Mutating a minibinder against a protein tyrosine phosphatase

The target is a protein tyrosine phosphatase from Actinomycetes, possibly a single domain of it.

Target sequence: MTSGGADGTAAAGGGTTAWSPVRPRRILTVCLGNHCRCPVAAAVLARRGGDTVEVRSAGIRDTWAGHPAHPAMIAAAGHGYNLANHRGTTVTLDLLAWADVVLAMDNANLAALRDLLAAAPERTRITAEPVLYLGGREVPDPFGQDDEAFTACVRTIEAAAGHLP

Starting minibinder sequence: NVEREPISSRDSFRIQDLVYDYGEANGIKDYEFRYWAVRQLRKLFRRLRAAGVSEEEAFRRLRAELRRLVREYKAAQ

Co-folded model of the target and the binder:
């Protein structure tokens, strides 16, 4: 049973609509700067989910807003995940409202997200509760470490993606 | 074996914030310096914590070291 009106709503723009029988699940990955971990996590999840997911990433801090991913992370991910066009984005209440699932890389990310949500206006309609990407474990921050830490980071993120709901 | 203990996610946040905030305050936009400074401060932090220095005292030492690194960077420009 299709609602005829709903199929035609490319809405405010008055443009054409595409057939969309199942809305992709919207996943937001969050790390400190959107510079190392969560861009990789987003790329991994997007590759695994294909058309069933829409994945974005953002940072708690604006340190790297508008900047490319960390060069060592681009190198470590480049054999499976192309980060060359990544530009840093800072988490906003609008991004949190957009997401069905919010995946934090570590407990400090979680705490920061919870603080942001606690300060949100009453009118904010954010339903996703942030959880750790690895469930009960953290993805360690490779920033300030050697190249092997970046390689290990990609492997950890990739291995865990097979077990996410 | 002072480099074996992982730095907590909270302390990792603090170190990166420290370098970013102080760099901005001093007009330093050089990515390579910021990457290098974070690496130096993480190494120092591990040494201090392995030596039994409290977290708060370790951060006092990190702030002092960062001031020194920035001063030397500016002098070399």
């Amino acid at each position: 049973m299709t609602s005829g009106g709903a199929d035609g709503t490319a809405a405010a723009g008055g443009g054409t609509t595409a057939w969309s029988p199942v809305r992709p699940r919207r996943i937001l990955t969050v790390c400190l700067g959107n510079h190392c971990r969560c861009p990789v996590a987003a790329a991994v999840l997007a590759r695994r989910g294909g058309d069933t997911v829409e994945v974005r990433s953002a940072g708690i801090r604006d340190t790297w807003a508008g900047h490319p991913a960390h060069p060592a992370m681009i190198a470590a991910a480049g054999h499976g995940y192309n980060l060359a066009n990544h530009r840093g984005t800072t988490v906003t209440l609008d991004l949190l409202a957009w997401a069905d699932v919010v995946l934090a890389m570590d407990n400090a990310n979680l705490a920061a997200l919870r603080d942001l949500l606690a300060a949100a206006p009453e009118r904010t309609r954010i339903t996703a509760e942030p959880v750790l990407y690895l469930g009960g474990r953290e993805v360690p921050d490779p920033f300030g470490q050697d190249d092997e830490a970046f390689t290990a980071c990609v492997r950890t993120i990739e291995a865990a993606a097979g077990h996410l709901p | 074996n002072v480099e074996r203990e992982p730095i907590s996610s909270r302390d990792s946040f603090r170190i990166q914030d420290l370098v970013y905030d102080y760099g901005e305050a001093n007009g330093i936009k050089d990515y390579e310096f910021r990457y290098w400074a974070v690496r130096q401060l993480r190494k120092l932090f591990r040494r201090l914590r392995a030596a039994g220095v409290s977290e708060e005292e370790a951060f006092r030492r990190l702030r002092a070291e960062l001031r020194r690194l920035v001063r030397e960077y500016k002098a070399a420009q």

Every verdict on binding comes from a predicted rating of the interface, so outcomes, like structures, are computed rather than measured.

The first mutant puts Tyr31His + Val38Arg into the binder's second helix and shows a large predicted loss. Originally, Tyr31 rests against target Trp64 and His67, hydrogen-bonding to the latter, while Val38 meets target Phe143. The mutant cannot be placed reliably on the target. A charged arginine may suit that aromatic surface poorly, but either mutation could be responsible. The starting design remains the template, the best design so far, on which each mutant is built.

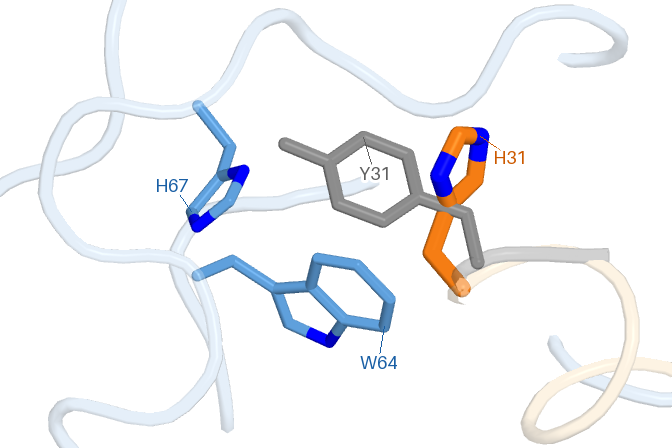
Tyr31His, overlaid on the earlier pose, with the old side chain gray, the new one orange, and target Trp64 and His67 blue. Only one of the repeated predictions is pictured each time, with dashes for its possible hydrogen bonds; the description keeps to bonds found in a majority of the models.

Lys29Asp, in a binder loop, outperforms the template in silico. Neither side chain makes a steady contact with the target, so contacts do not explain the gain. Reversing the charge might alter longer-range electrostatics or the loop's preferred shape. Asp29 is carried forward.

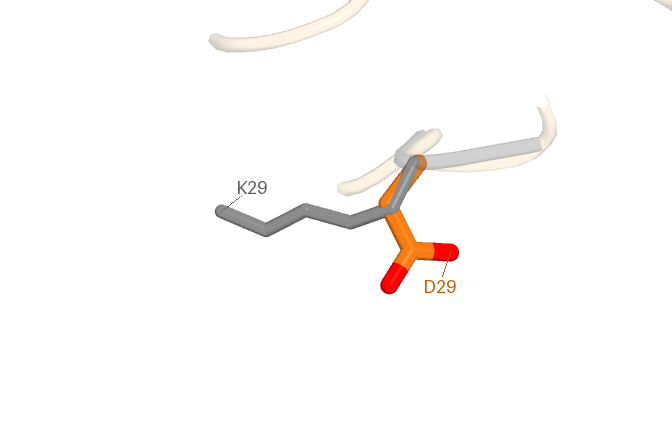
Lys29Asp, with no target residue near enough to draw.

With Arg42Lys, in the second helix, predicted binding is reduced. Arginine lies against Gly144 and Gln145 in a target loop. Lysine instead hydrogen-bonds to the backbone of target Phe143, and binder Ser12 gains a hydrogen bond to target Asp141. Since the charge is preserved, arginine's reach or broad, flat guanidinium group may be what matters. Arg42 stays.

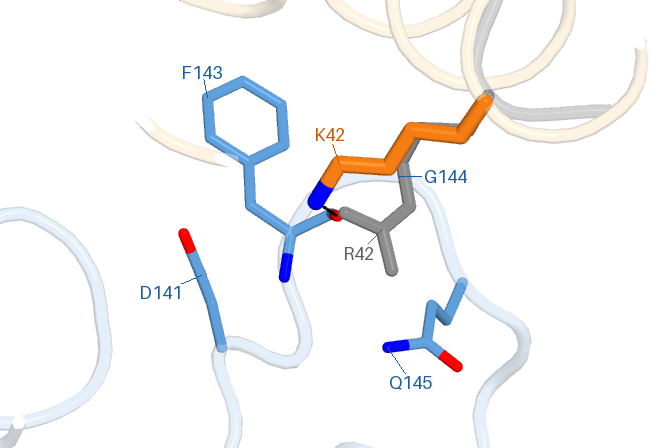
Arg42Lys beside target Asp141, Phe143, Gly144 and Gln145.

Phe13Val, in the first helix, is predicted to be advantageous. Phenylalanine touches target Leu32, Ile60, Arg61 and Ala108, whereas valine keeps only Leu32. Elsewhere, binder Arg39 gains a hydrogen bond to the backbone of target Gln145. Removing a rigid ring may let the helices settle better, so a side chain with more neighbours is not automatically more useful. Val13 joins the template.

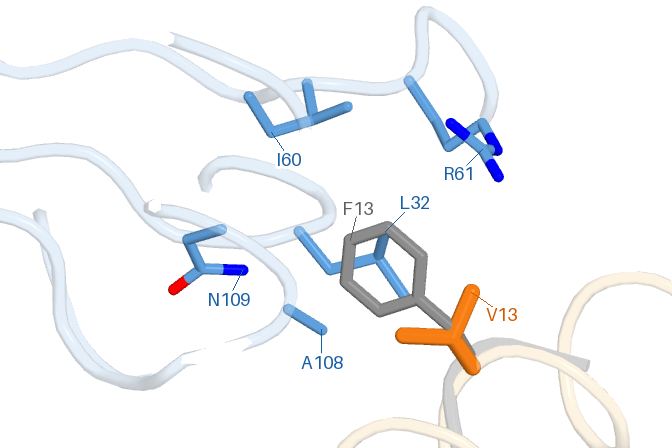
Phe13Val among target Leu32, Ile60, Arg61 and Ala108.

Val13Met leaves predicted binding essentially unchanged. Methionine retains the contact with target Leu32 and extends to Ala108, while binder Arg34 settles against target Trp64. The site seems to accommodate a flexible hydrophobic chain without rewarding its extra reach. The template keeps valine.

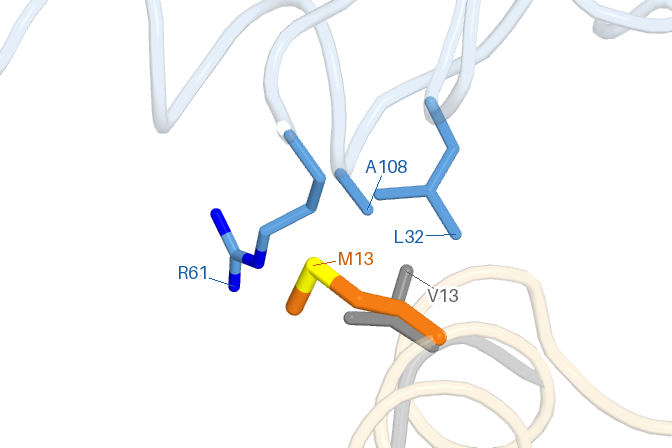
Val13Met with target Leu32, Arg61 and Ala108.

Arg4Glu + Tyr35His underperforms in silico. Binder position 4, in a loop, has no lasting target contact in either form. Tyr35, in the second helix, hydrogen-bonds to the target's own His35 and nestles among its Trp64, His70, Pro71 and Phe143. The replacement histidine hydrogen-bonds to target His70 and touches it and Gly144. Lost aromatic packing is a plausible cost, but the charge reversal could also contribute. Neither mutation is kept.

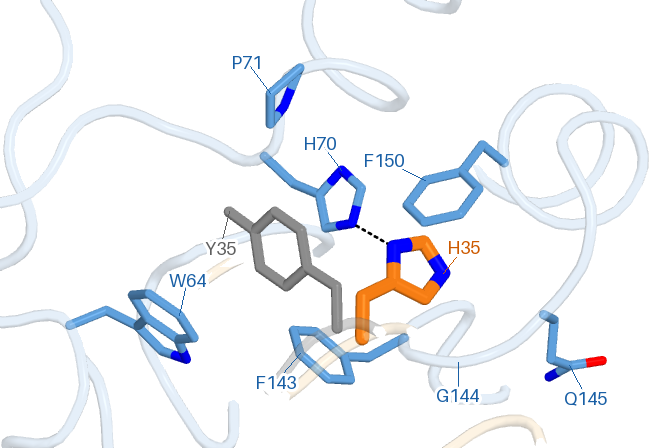
Tyr35His amid target Trp64, His70, Pro71, Phe143 and Gly144.

Asp17Glu, in the first helix, is predicted to be strongly damaging. Both acids form a salt bridge with target Arg61, and glutamate also leans against it, so the contacts offer no clear explanation. Perhaps the extra methylene group makes the pairing geometrically awkward. The template retains aspartate.

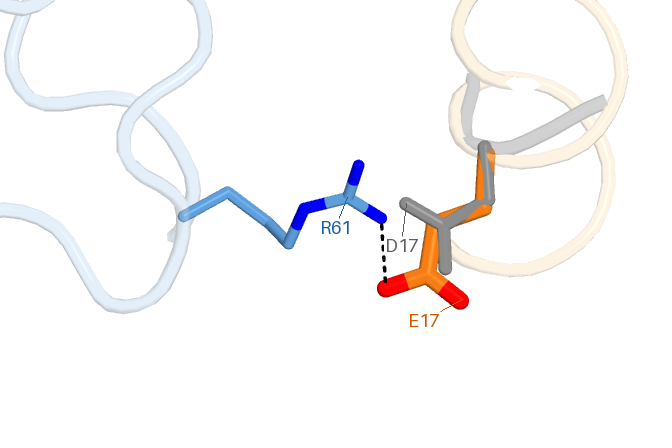
Asp17Glu next to target Arg61.

Arg4Lys is predicted to be tolerated, with no appreciable change. This binder loop position stays positive and still has no steady partner on the target, which is consistent with a neutral result. The mutation is not adopted.

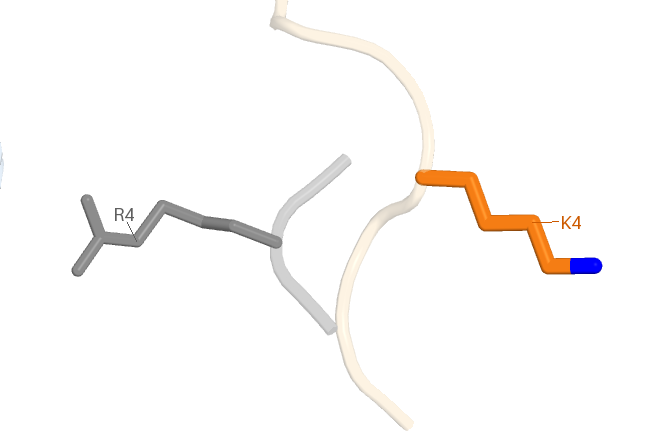
Arg4Lys, with the old binder overlaid on the new pose and no target residue close enough to show.

Gln16Leu, in the first helix, sharply reduces predicted binding. Glutamine sits against target Leu32 and Phe143 and hydrogen-bonds to Asp141. Leucine cannot make that bond, and it touches target Leu32, Arg61, Thr63 and Trp64. The changes spread: binder Tyr35 switches its hydrogen bond from target His35 to His70, and binder Arg39 loses its bond to the target Gln145 backbone. The amide may therefore help align the whole interface, and Gln16 stays.

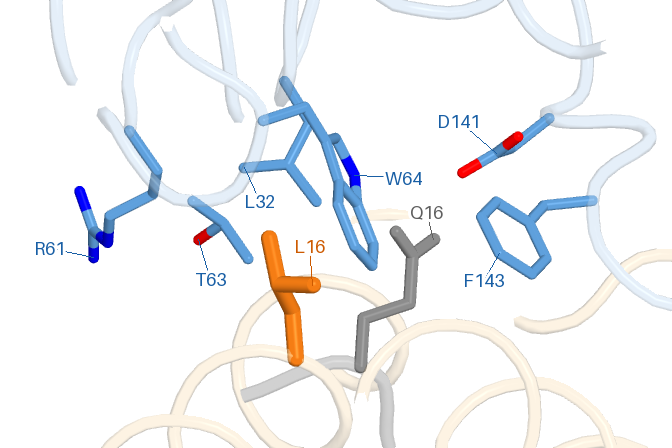
Gln16Leu with target Leu32, Arg61, Thr63, Trp64, Asp141 and Phe143.

Arg34Lys, in the second helix, brings a large predicted loss. Arginine only grazes target Thr63 and Trp64, and lysine grazes Trp64 alone. Such faint contacts hardly account for the outcome. The effect may be indirect, since binder Tyr35 also loses its hydrogen bond to target His35. The template keeps Arg34.

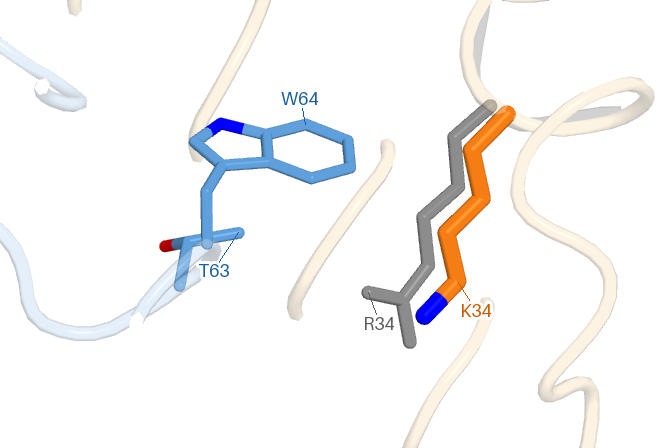
Arg34Lys near target Thr63 and Trp64.

Ser9Arg, in the first helix, underperforms by a wide margin in silico. Serine fits against target Asp106 and hydrogen-bonds to Glu138 and the Ala108 backbone. With arginine, the model finds no dependable binding arrangement. Nearby acids might seem to invite a positive charge, but the site probably lacks room for so long a side chain. Ser9 remains.

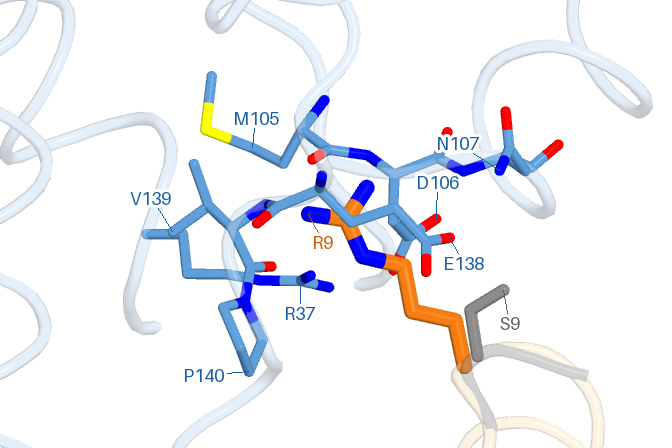
Ser9Arg, overlaid on the earlier pose, near target Asp106, Asn107, Glu138 and Pro140.

For Arg34Gln + Arg39Ala, both in the second helix, predicted binding is greatly reduced. Gln34 brushes target Thr63 and Trp64 much as arginine does. Ala39 still touches target Gly144 but gives up the hydrogen bond to the Gln145 backbone. Binder Tyr35 loses its bond to target His35, although binder Tyr20 gains contacts with target Arg61 and Trp64. The missing hydrogen bonds may matter, but the two mutations cannot be judged separately, and both are dropped.

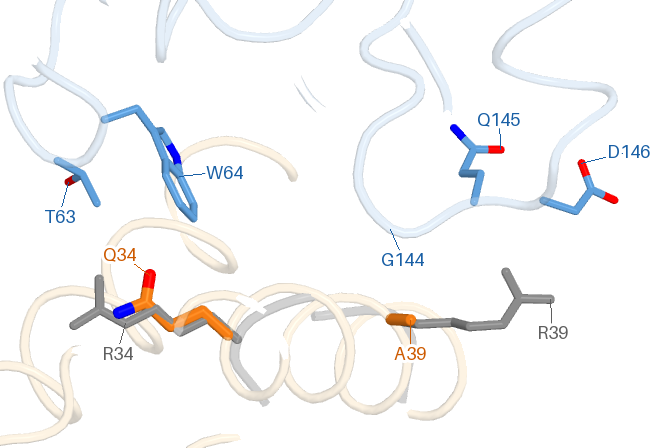
Arg34Gln + Arg39Ala with target Thr63, Trp64, Gly144, Gln145 and Asp146.

Arg42Ile is predicted to be severely damaging. Isoleucine keeps arginine's contact with target Gly144 but not with Gln145, and closer packing of binder Arg34 against target Trp64 does not compensate. Together with the lysine mutant, this suggests that the target loop prefers a long side chain with a polar tip, especially arginine. The template is unaltered.

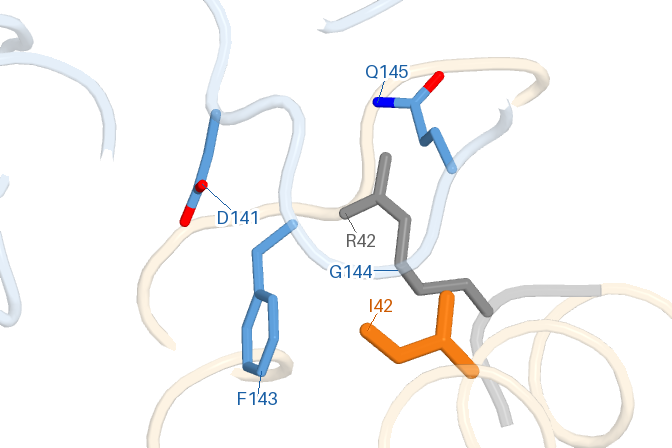
Arg42Ile beside target Asp141, Phe143, Gly144 and Gln145.

Asp17Asn + Tyr31Met yields a predicted gain. Asn17 replaces the salt bridge to target Arg61 with a hydrogen bond, at nearly the same side-chain length. Met31 touches target Trp64 and His67, whereas tyrosine in the current template touches only Trp64. Binder Tyr20 now lies against target Arg61 and Trp64 and hydrogen-bonds to the latter, while binder Arg39 leaves target Gly144. The pair may allow a closer fit along the loop bearing Trp64, though neither mutation can be credited alone. Both enter the template.

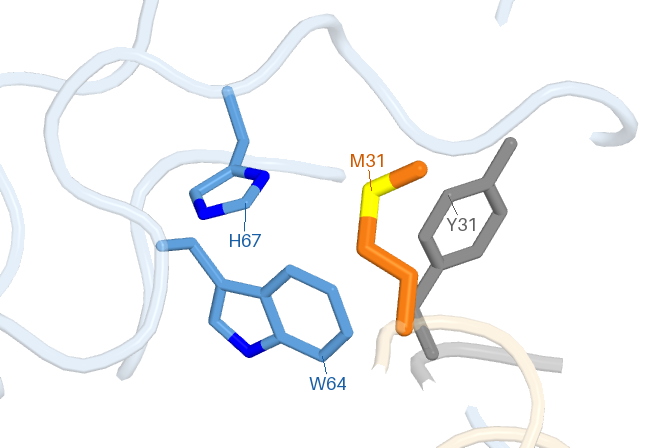
Tyr31Met with target Trp64 and His67.

Tyr20Phe, in the first helix, produces a large predicted loss. Without the hydroxyl, the hydrogen bond to target Trp64 disappears. The ring still meets target Thr63 and Trp64 but exchanges Arg61 for Phe143. Binder Arg34 also loses its hold on target Thr63, and binder Met31 parts from target His67. The hydroxyl appears to position the ring and support the surrounding contacts, and Tyr20 is retained.

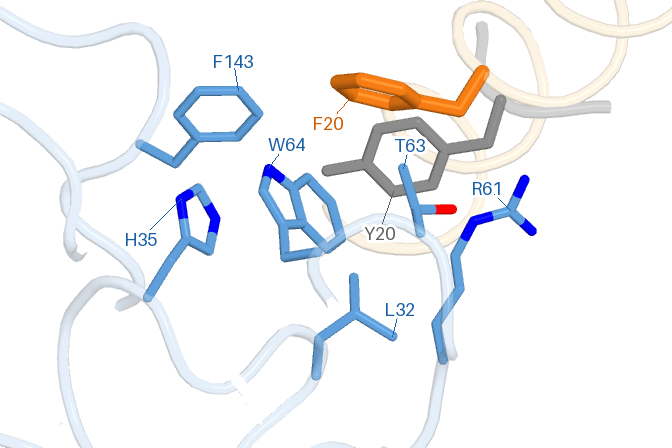
Tyr20Phe among target Arg61, Thr63, Trp64 and Phe143.

Arg34Gln + Tyr35His greatly underperforms in silico. In this template, Arg34 touches target Thr63 and Trp64 and hydrogen-bonds to the Thr63 backbone, whereas glutamine keeps only Trp64. The new histidine gives up target Trp64 and Pro71 but hydrogen-bonds to His70 and the backbones of Gly144 and Gln145. Meanwhile, binder Ser9, Val13 and Met31 lose contact with target Asp106, Leu32 and His67, respectively. These scattered losses may outweigh the new bonds, and the pair is discarded.

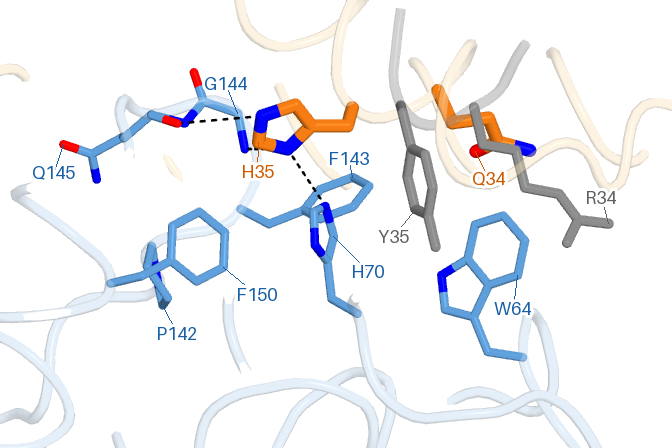
Arg34Gln + Tyr35His with target Trp64, His70, Phe143, Gly144 and Gln145.

With Arg10Thr + Tyr35His, predicted binding is about unchanged. Arg10, in the first helix, has no steady target partner, and threonine just skims target Ala108. Histidine again hydrogen-bonds to target His70 and the Gly144 and Gln145 backbones, and it rests against Phe143, Gly144 and Phe150. Histidine can thus be accommodated, which casts suspicion on Arg34Gln in the previous mutant, unless Thr10 compensates here. Binder Arg34 loses target Thr63 here too, so that contact alone is unlikely to explain the arginine's value. Neither mutation is carried forward.

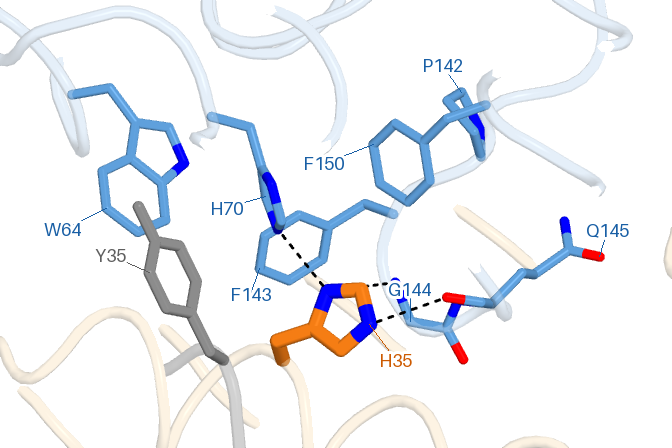
Tyr35His near target His70, Phe143, Gly144, Gln145 and Phe150.

The best design overall carries Phe13Val + Asp17Asn + Lys29Asp + Tyr31Met. It far outperforms the starting design in silico, and its interface is confidently predicted.

Final sequence: NVEREPISSRDSVRIQNLVYDYGEANGIDDMEFRYWAVRQLRKLFRRLRAAGVSEEEAFRRLRAELRRLVREYKAAQ

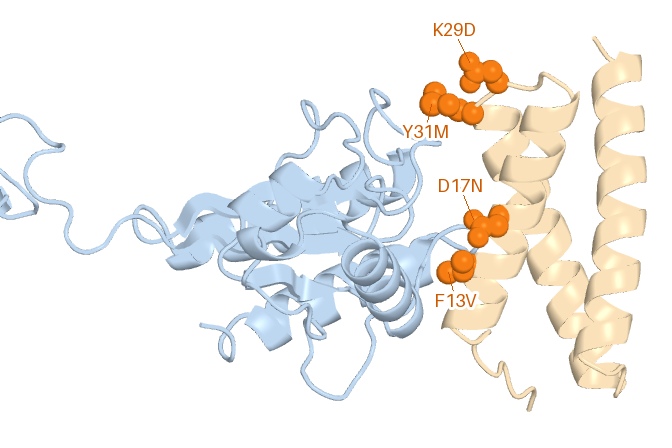
The final complex, with the target pale blue, the binder pale orange, and side chains that differ from the start as orange spheres.

On the binder's first helix, the predictions favor precisely placed polar groups: a small Ser9 beside target Asp106 and Glu138, the Gln16 amide at target Asp141, and the Tyr20 hydroxyl at target Trp64. Position 13 does better with valine or methionine against target Leu32 than with phenylalanine. Target Arg61 pairs with a short polar residue at binder position 17 and, in the final model, forms a salt bridge with binder Asp21. In the binder's connecting loop, aspartate is favored over lysine at 29, for reasons the contacts do not reveal.

On the second helix, the predictions favor hydrophobic and aromatic side chains against the target's rings, with arginines along its loop backbones. Met31, tested only together with Asn17, covers target Trp64 and His67. Tyr35 sits among target Trp64, His70, Pro71 and Phe143, although histidine is tolerated in one combination, and Val38 also meets target Phe143. Arginine is preferred at 34, by target Thr63, and at 42, by target Phe143 to Gln145. The case for Arg39, like that for Val38, rests on a double mutant.

The changes to avoid, by these predictions, are bulk at binder position 9, loss of the hydrogen-bonding group at 16 or 20, a longer acid at 17, the pairing of His31 with Arg38, and replacement of Arg34 or Arg42, even by lysine.